# Editing a minibinder against primosomal replication protein N

An arginine on a loop marks one end of this site on primosomal replication protein N, from an unclassified betaproteobacterium. The binder is a helical protein of 64 residues. Nothing here comes from an assay: every structure and every effect on binding is a model's prediction.

Target: MRRKRLPHPRRPRRRAEPGAGRLAADTQANRVELSGTLAELGPLRHTPAGLPAVEFLIRHASEQVEAGQDRRVNAEIQAIAFDTLARQIAAMQLGTAVKAQGFLAAKSQRSAKLVLHVTNMEFLEGV

Starting binder: SKANFMSVPDLLWWMKYVFSDEEYKRLLSAFKKRGMSEEEVKKKVNGMTEDEVIEYFDEVLKNQ

This is the structural model for those sequences.
Amino acid sequence: MRRKRLPHPRRPRRRAEPGAGRLAADTQANRVELSGTLAELGPLRHTPAGLPAVEFLIRHASEQVEAGQDRRVNAEIQAIAFDTLARQIAAMQLGTAVKAQGFLAAKSQRSAKLVLHVTNMEFLEGV
Amino acid sequence: SKANFMSVPDLLWWMKYVFSDEEYKRLLSAFKKRGMSEEEVKKKVNGMTEDEVIEYFDEVLKNQ
């Protein structure tokens, strides 16, 4: 089987300038959005620099389609938040429905355990 | 910042969060051998940046 040929160079491209990252944010992509409930909530803590922090657990359940098949998904995700958001989350009630946005990171340089760093949280009104 | 004072429980939480469980236990043992209470450790690291605290604790672990 051989190629067609037509040989013209096409002049592909003219690229818009991305900002700080190449192909815009795609090489920096690390954004997670997750709905669930606040299943566990630690006390408000402070780092040595005095930054407020709170650890919590988000419990997620959904149905997803994967490889053309329905899948029931259950997950519990360890999460942390800092600063003003940490104070707000630390005051929440367990069982609150939430939508969290953030990024994944290793817990520390000494642990590869994944933690969701929550940078924004919406409280879904649960009646 | 100055409005947020780290407590001893905060320090212990942060140590356990950043270091492995094994390193955390070794740090506590090392400070005990040095005759330092947890409160004295807190006072020692007060005012350090998080990176400076990590370096100090790494040195403690190295010299065990």

That arginine is the target's Arg110. The site also includes its strand residues Arg45, His46, Thr47, Ala53, Glu55, Ile80, Lys107 and Ser108, and loop residues Pro48 and Ala49. Below, residues belong to the binder unless marked as the target's. Each trial edits the baseline, the best design so far.

## Y17W+E38L

What does Y17W in helix 1 do alongside E38L in helix 3? Predicted affinity is essentially unchanged, and the baseline stays. Trp17 keeps the tyrosine's packing on target Glu55, Ile80 and Lys107 and adds Val115, while Glu50 loses target Pro48. Position 38 makes no lasting contact either way. A larger ring seems to fit without obvious benefit.

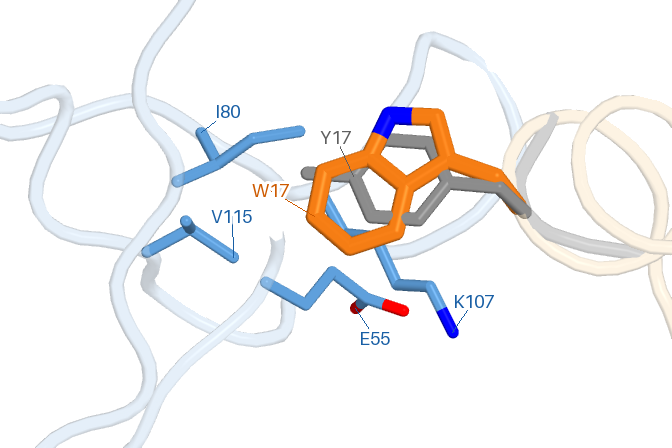
Y17W beside target Glu55, Ile80, Lys107 and Val115, with the old side chain gray, the new one orange and the target's residues blue. In every panel, a dashed line is a polar contact in that particular model; the description keeps to bonds found in a majority of the models.

## F19Q

How does the binder fare with F19Q, in the loop after helix 1? The edit is expected to reduce affinity sharply and is dropped. Phe19 lies against target Arg110, whereas the glutamine variant has no reliable placement. An aromatic face suits arginine's flat, charged tip, and a flexible amide probably cannot replace it.

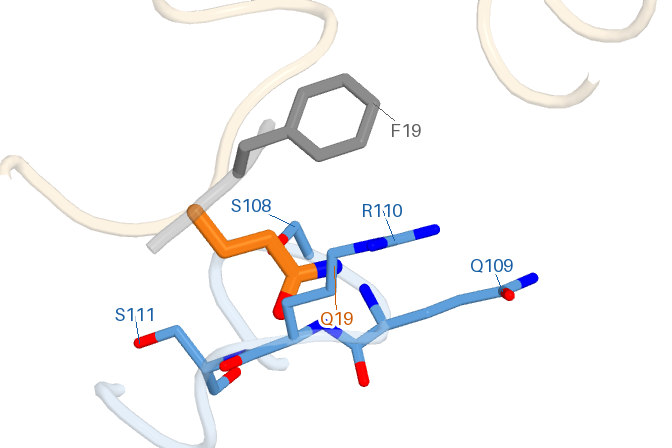
F19Q, overlaid on the earlier pose, near target Ser108, Gln109, Arg110 and Ser111.

## F19E

And F19E, at the same position? It too is expected to reduce affinity greatly. The binding mode becomes uncertain, although glutamate could in principle pair with target Arg110. Opposite charge seems a poor substitute for the ring, so Phe19 stays.

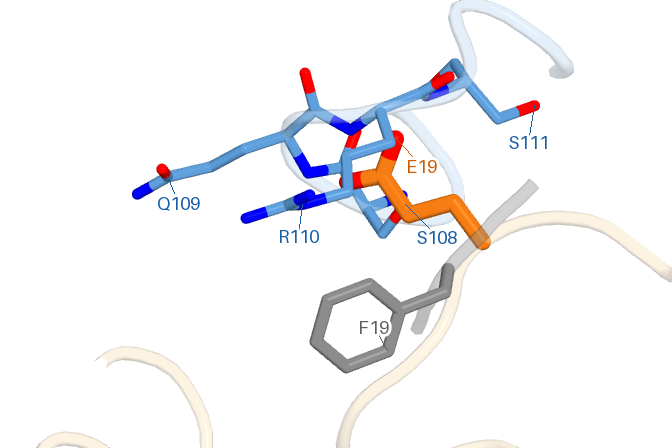
F19E, overlaid on the earlier pose, near target Ser108 through Ser111.

## E50D+V53K

What follows from E50D+V53K, both in helix 4? A large reduction in affinity is expected, and neither edit is kept. Glu50 hydrogen-bonds to target Thr47 and packs on Pro48 and Ala49; the shorter Asp50 only grazes that proline. Lys53 meets it more fully than valine does, apparently without compensating, though the two effects cannot be separated.

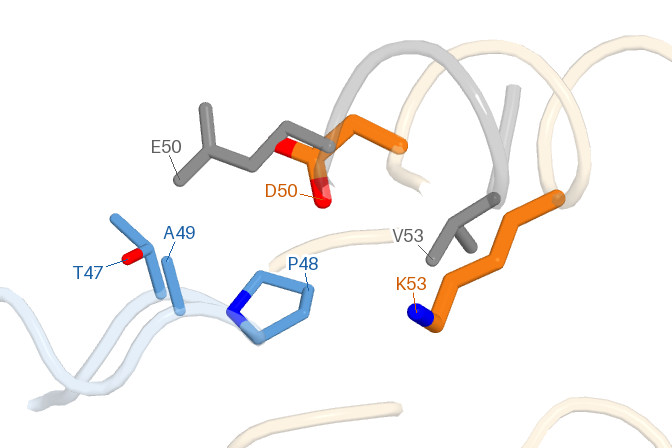
E50D+V53K beside target Thr47, Pro48 and Ala49.

## M6N+D10Y

How does M6N, in the opening loop, combine with D10Y in helix 1? The pair is expected to reduce affinity steeply and is discarded. Met6 only brushes target His46, but Asp10 hydrogen-bonds to it and forms a salt bridge with target Arg45. The variant cannot be placed with confidence, plausibly because a bulky, neutral ring replaces a compact acid.

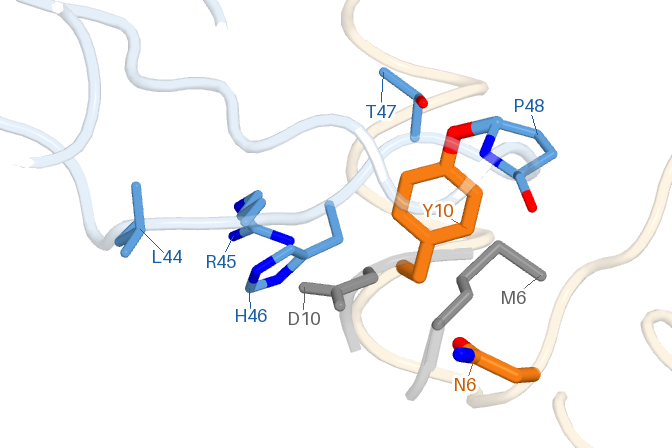
M6N+D10Y along the target stretch from Leu44 to Pro48.

## F19E+I54F

What if F19E comes with I54F in helix 4? Again the edits are expected to reduce affinity heavily, so the baseline stands. Ile54 lightly touches target Arg110, but a ring at that position does not rescue the loss of Phe19: the pose is still unresolved.

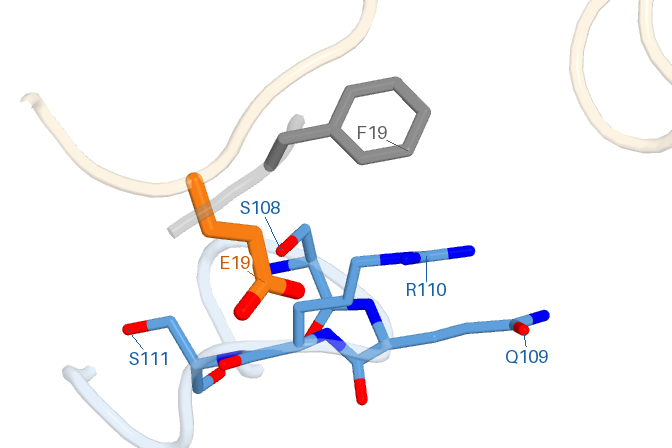
F19E from this pair, overlaid on the earlier pose, near target Ser108 through Ser111.

## D58E

What does D58E do in helix 4? It is expected to enhance affinity and enters the baseline. Glu58 retains the salt bridge to target Arg110 and also packs against it, probably thanks to its extra methylene. The gain comes even though Asp10 loses a hydrogen bond to target His46.

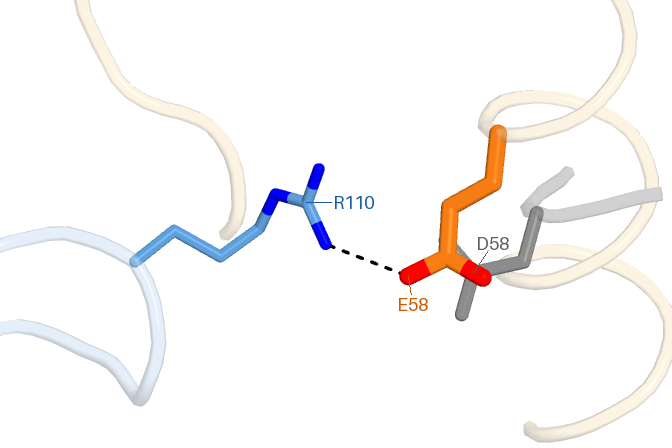
D58E beside target Arg110.

## N4P

How does N4P affect the opening loop's hold? Expected affinity is greatly reduced, and the edit is dropped. The backbone of Asn4 hydrogen-bonds to that of target Pro48, whereas Pro4 makes no stable contact, and Met6 slips off target His46. Proline lacks an amide hydrogen and restricts the chain, either of which could explain this.

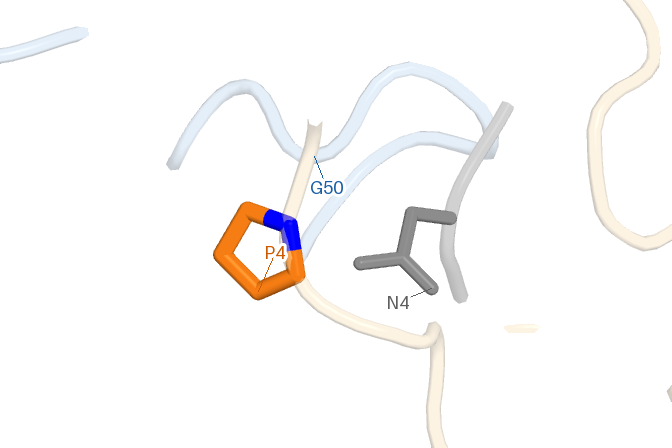
N4P near target Gly50, with the old binder overlaid on the new pose.

## P9E

What comes of P9E in helix 1? This edit is expected to reduce affinity considerably, leaving the baseline in place. Like the proline, Glu9 only skims target Arg45, forming no salt bridge. Asp10 regains its hydrogen bond to target His46, while Trp13 loses target Thr47. These small changes do not explain so large a fall.

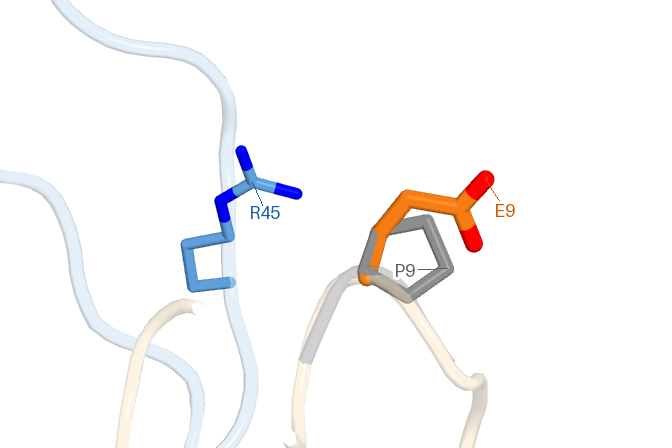
P9E near target Arg45, with the old binder overlaid on the new pose.

## D10E+W13L

How does helix 1 respond to D10E+W13L? A major reduction in affinity is expected, so both are set aside. Trp13 spans target Arg45, Thr47 and Ala53 and hydrogen-bonds to Glu55. Leu13 reaches only target Pro43 and Arg45, and the binder shifts. Glu10 gains contacts with target Arg45 and His46, making the missing indole the likelier cause, though that is not isolated.

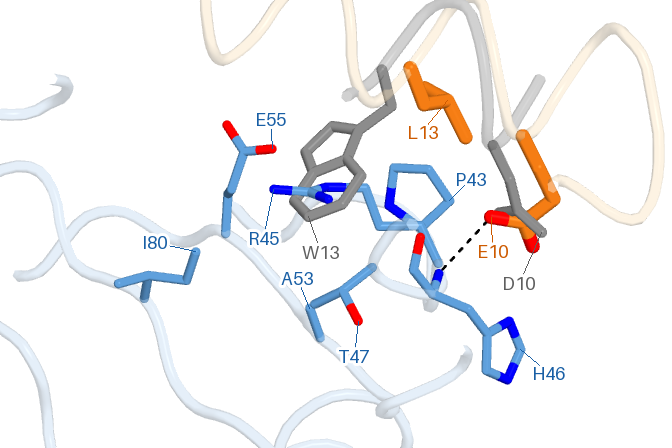
D10E+W13L among target Pro43, Arg45, His46, Thr47, Ala53 and Glu55.

## E50L

What is the effect of E50L in helix 4? It is expected to reduce affinity substantially and is not retained. Leu50 adds target Thr47 to the glutamate's packing on Pro48, but the pose moves. Although Met6 and Asp10 find new contacts, Asn4 and Phe5 let go of target Pro48, and Asp10 stops packing on target His46. Local hydrophobic packing seems to come at the expense of the wider fit.

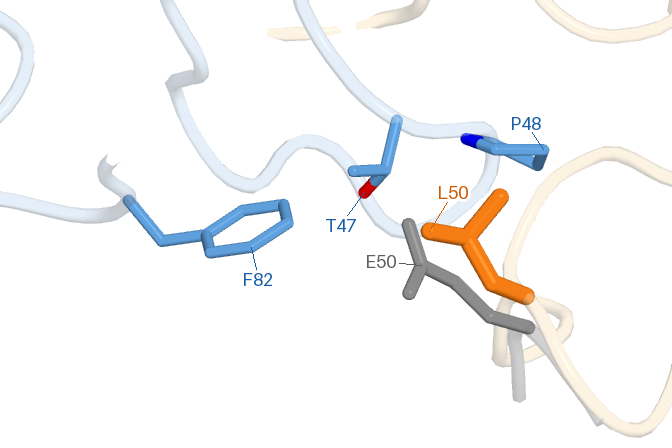
E50L near target Thr47, Pro48 and Phe82, with the old binder overlaid on the new pose.

## W13S+Y17V

What happens with W13S+Y17V, a turn apart in helix 1? Together they are expected to reduce affinity drastically, and the baseline is unchanged. The original rings cover the target's strands from Arg45 across to Ile80 and Lys107. Serine and valine are probably too small to do so, and no dependable pose emerges.

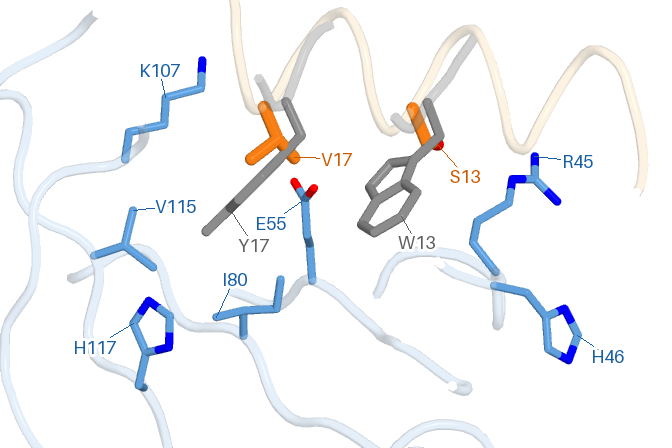
W13S+Y17V facing target Arg45, His46, Glu55, Ile80 and Lys107.

## A3I+E23L

Where does A3I in the opening loop, with E23L in helix 2, leave the design? The pair is expected to reduce affinity by a wide margin and is dropped. Ile3 packs on target Pro48, which alanine hardly reaches, but Glu50 loses that contact. Leu23 gives up the salt bridge to target Arg110, plausibly the greater cost.

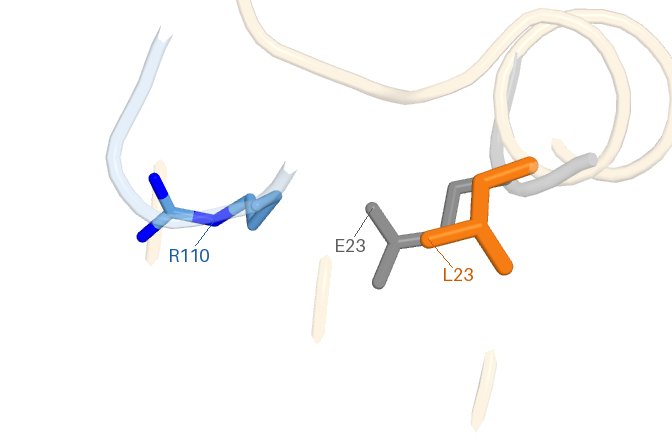
E23L from this pair, near target Arg110.

## N4H+K16N

What results from N4H in the opening loop plus K16N in helix 1? These edits are expected to enhance affinity, and both carry forward. His4 preserves the backbone bond to target Pro48. Where Lys16 only grazes target Lys107, Asn16 hydrogen-bonds to it through its own backbone, and Tyr17 gains a bond to that lysine's backbone. Removing a positive charge near another may help, but neither edit is tested alone.

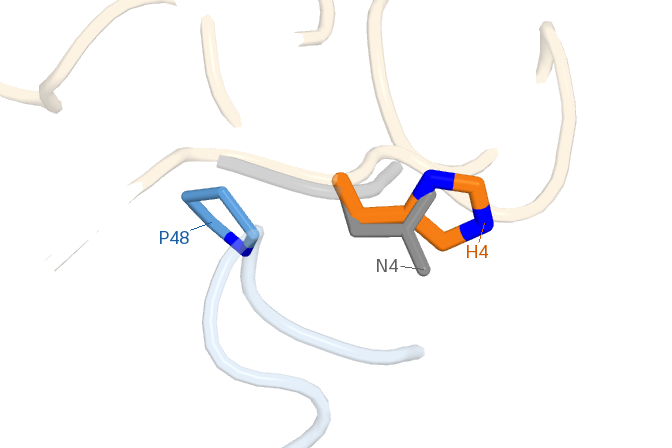
N4H from this pair, beside target Pro48.

## P9E+Y17R

How does P9E fare with Y17R, also in helix 1? The combination is expected to enhance affinity and becomes the baseline. Arg17 keeps the tyrosine's contacts, adds a salt bridge to target Glu55 and bonds through its backbone to target Ser108. Its long stem and charged tip seem suited to this mixed surface. Glu9 now packs on target Arg45, and Trp13 on target Glu55. P9E alone fares poorly on an earlier baseline, which makes Arg17 a tempting explanation, but its share is not isolated.

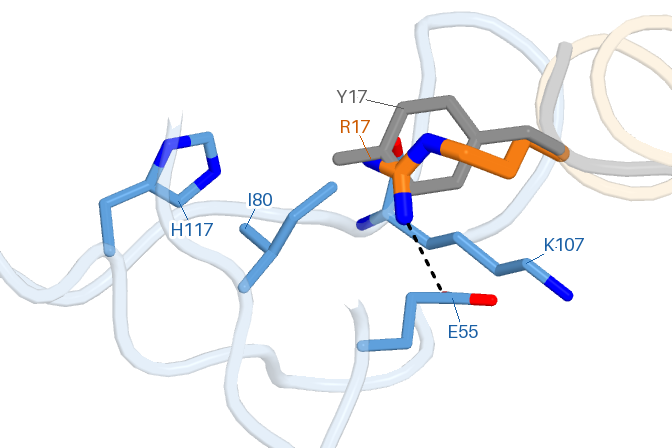
Y17R from this pair, among target Glu55, Ile80, Lys107 and His117.

## D10A

What does D10A do in helix 1? It is expected to reduce affinity severely, so Asp10 stays. The aspartate packs on target His46 and hydrogen-bonds to its backbone. Alanine has no side-chain acceptor and scarcely reaches it, and Trp13 loses target Thr47. Asp10 may therefore help seat the helix.

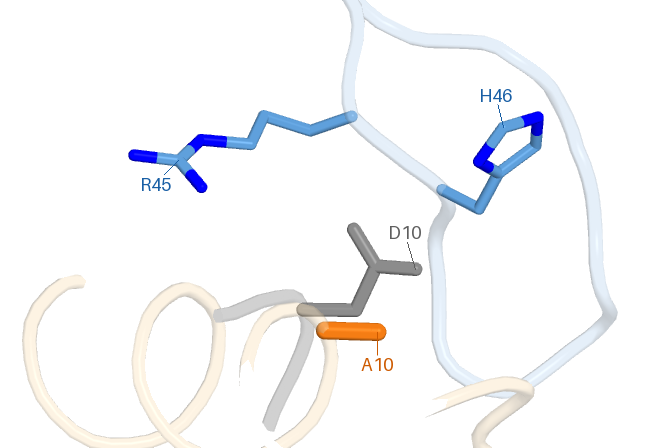
D10A near target Arg45 and His46.

## A3G+E23A

What about A3G in the opening loop with E23A in helix 2? A steep reduction in affinity is expected, and neither is adopted. Position 3 remains marginal at target Pro48, while Ala23 cannot form the salt bridge to target Arg110. Glu58 and Glu9 also lose packing, although Asp10 gains a salt bridge to target Arg45. The missing acid, shared with A3I+E23L, is the likely culprit.

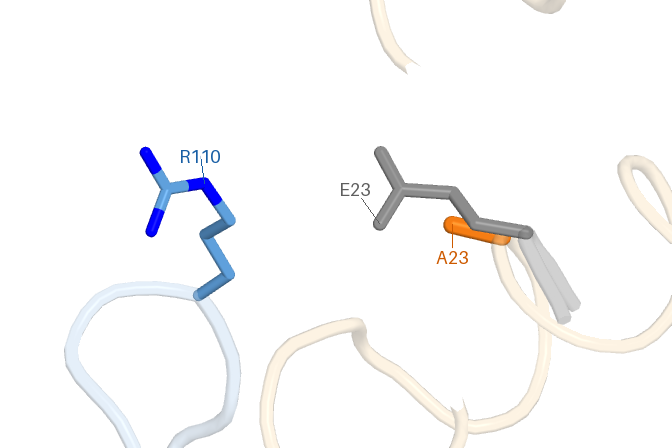
E23A from this pair, near target Arg110.

## W13T

How does the binder take W13T in helix 1? The edit is expected to reduce affinity strongly and is discarded. Threonine is too short to reproduce the indole's coverage of target Arg45, Thr47, Ala53 and Glu55, and the pose becomes unreliable. This single edit supports reading Trp13 as an anchor.

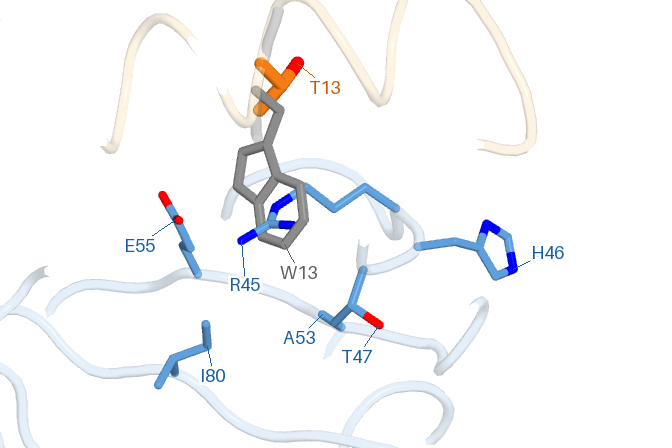
W13T facing target Arg45, Thr47, Ala53 and Glu55.

## D10E+E58N

What comes of D10E in helix 1 with E58N in helix 4? They are expected to reduce affinity, though less drastically than the other losses, and the baseline holds. Glu10 adds contacts with target Arg45 and His46, while Glu9 loses its packing on that arginine. Asn58 offers target Arg110 only a hydrogen bond in place of packing and a salt bridge, which probably contributes.

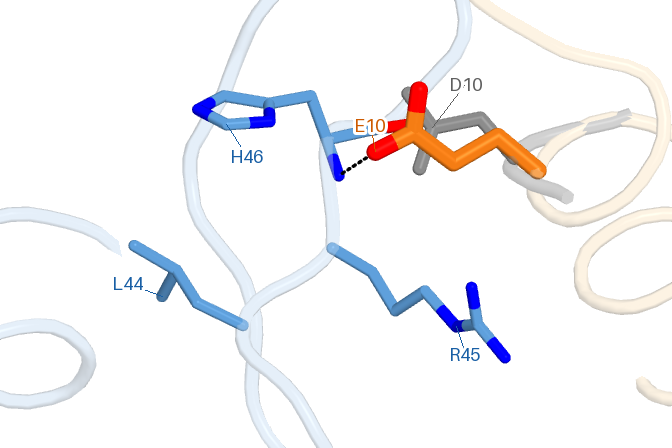
D10E from this pair, beside target Leu44, Arg45 and His46.

## What this target wants

The best design carries N4H+P9E+K16N+Y17R+D58E. It has a confidently modelled interface and is expected to enhance affinity greatly over the start.

Final binder: SKAHFMSVEDLLWWMNRVFSDEEYKRLLSAFKKRGMSEEEVKKKVNGMTEDEVIEYFEEVLKNQ

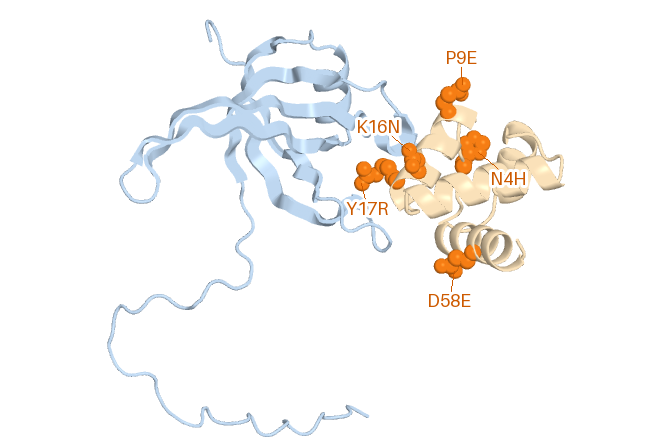
The whole final complex, with the target pale blue, the binder pale orange and the side chains that differ from the start as orange spheres.

On the target's strands, the predictions favor tryptophan at binder position 13, for broad packing and a hydrogen bond to target Glu55, and aspartate at 10 against target His46. Position 17 suits a large side chain, with arginine adding a salt bridge to target Glu55. Asn16 and Glu9 are favored only in the combinations tried.

Around target Arg110, they favor an aromatic ring at 19 and acids at 23 and 58, with glutamate preferred to aspartate at 58. Near target Pro48, they favor glutamate at 50 and a residue at 4 that preserves the backbone hydrogen bond.

They argue against shrinking Trp13 or Asp10, making position 19 polar, neutralizing the acids around target Arg110, and placing proline at 4. Extra contacts alone are a poor guide, especially when gaining them shifts the rest of the binder.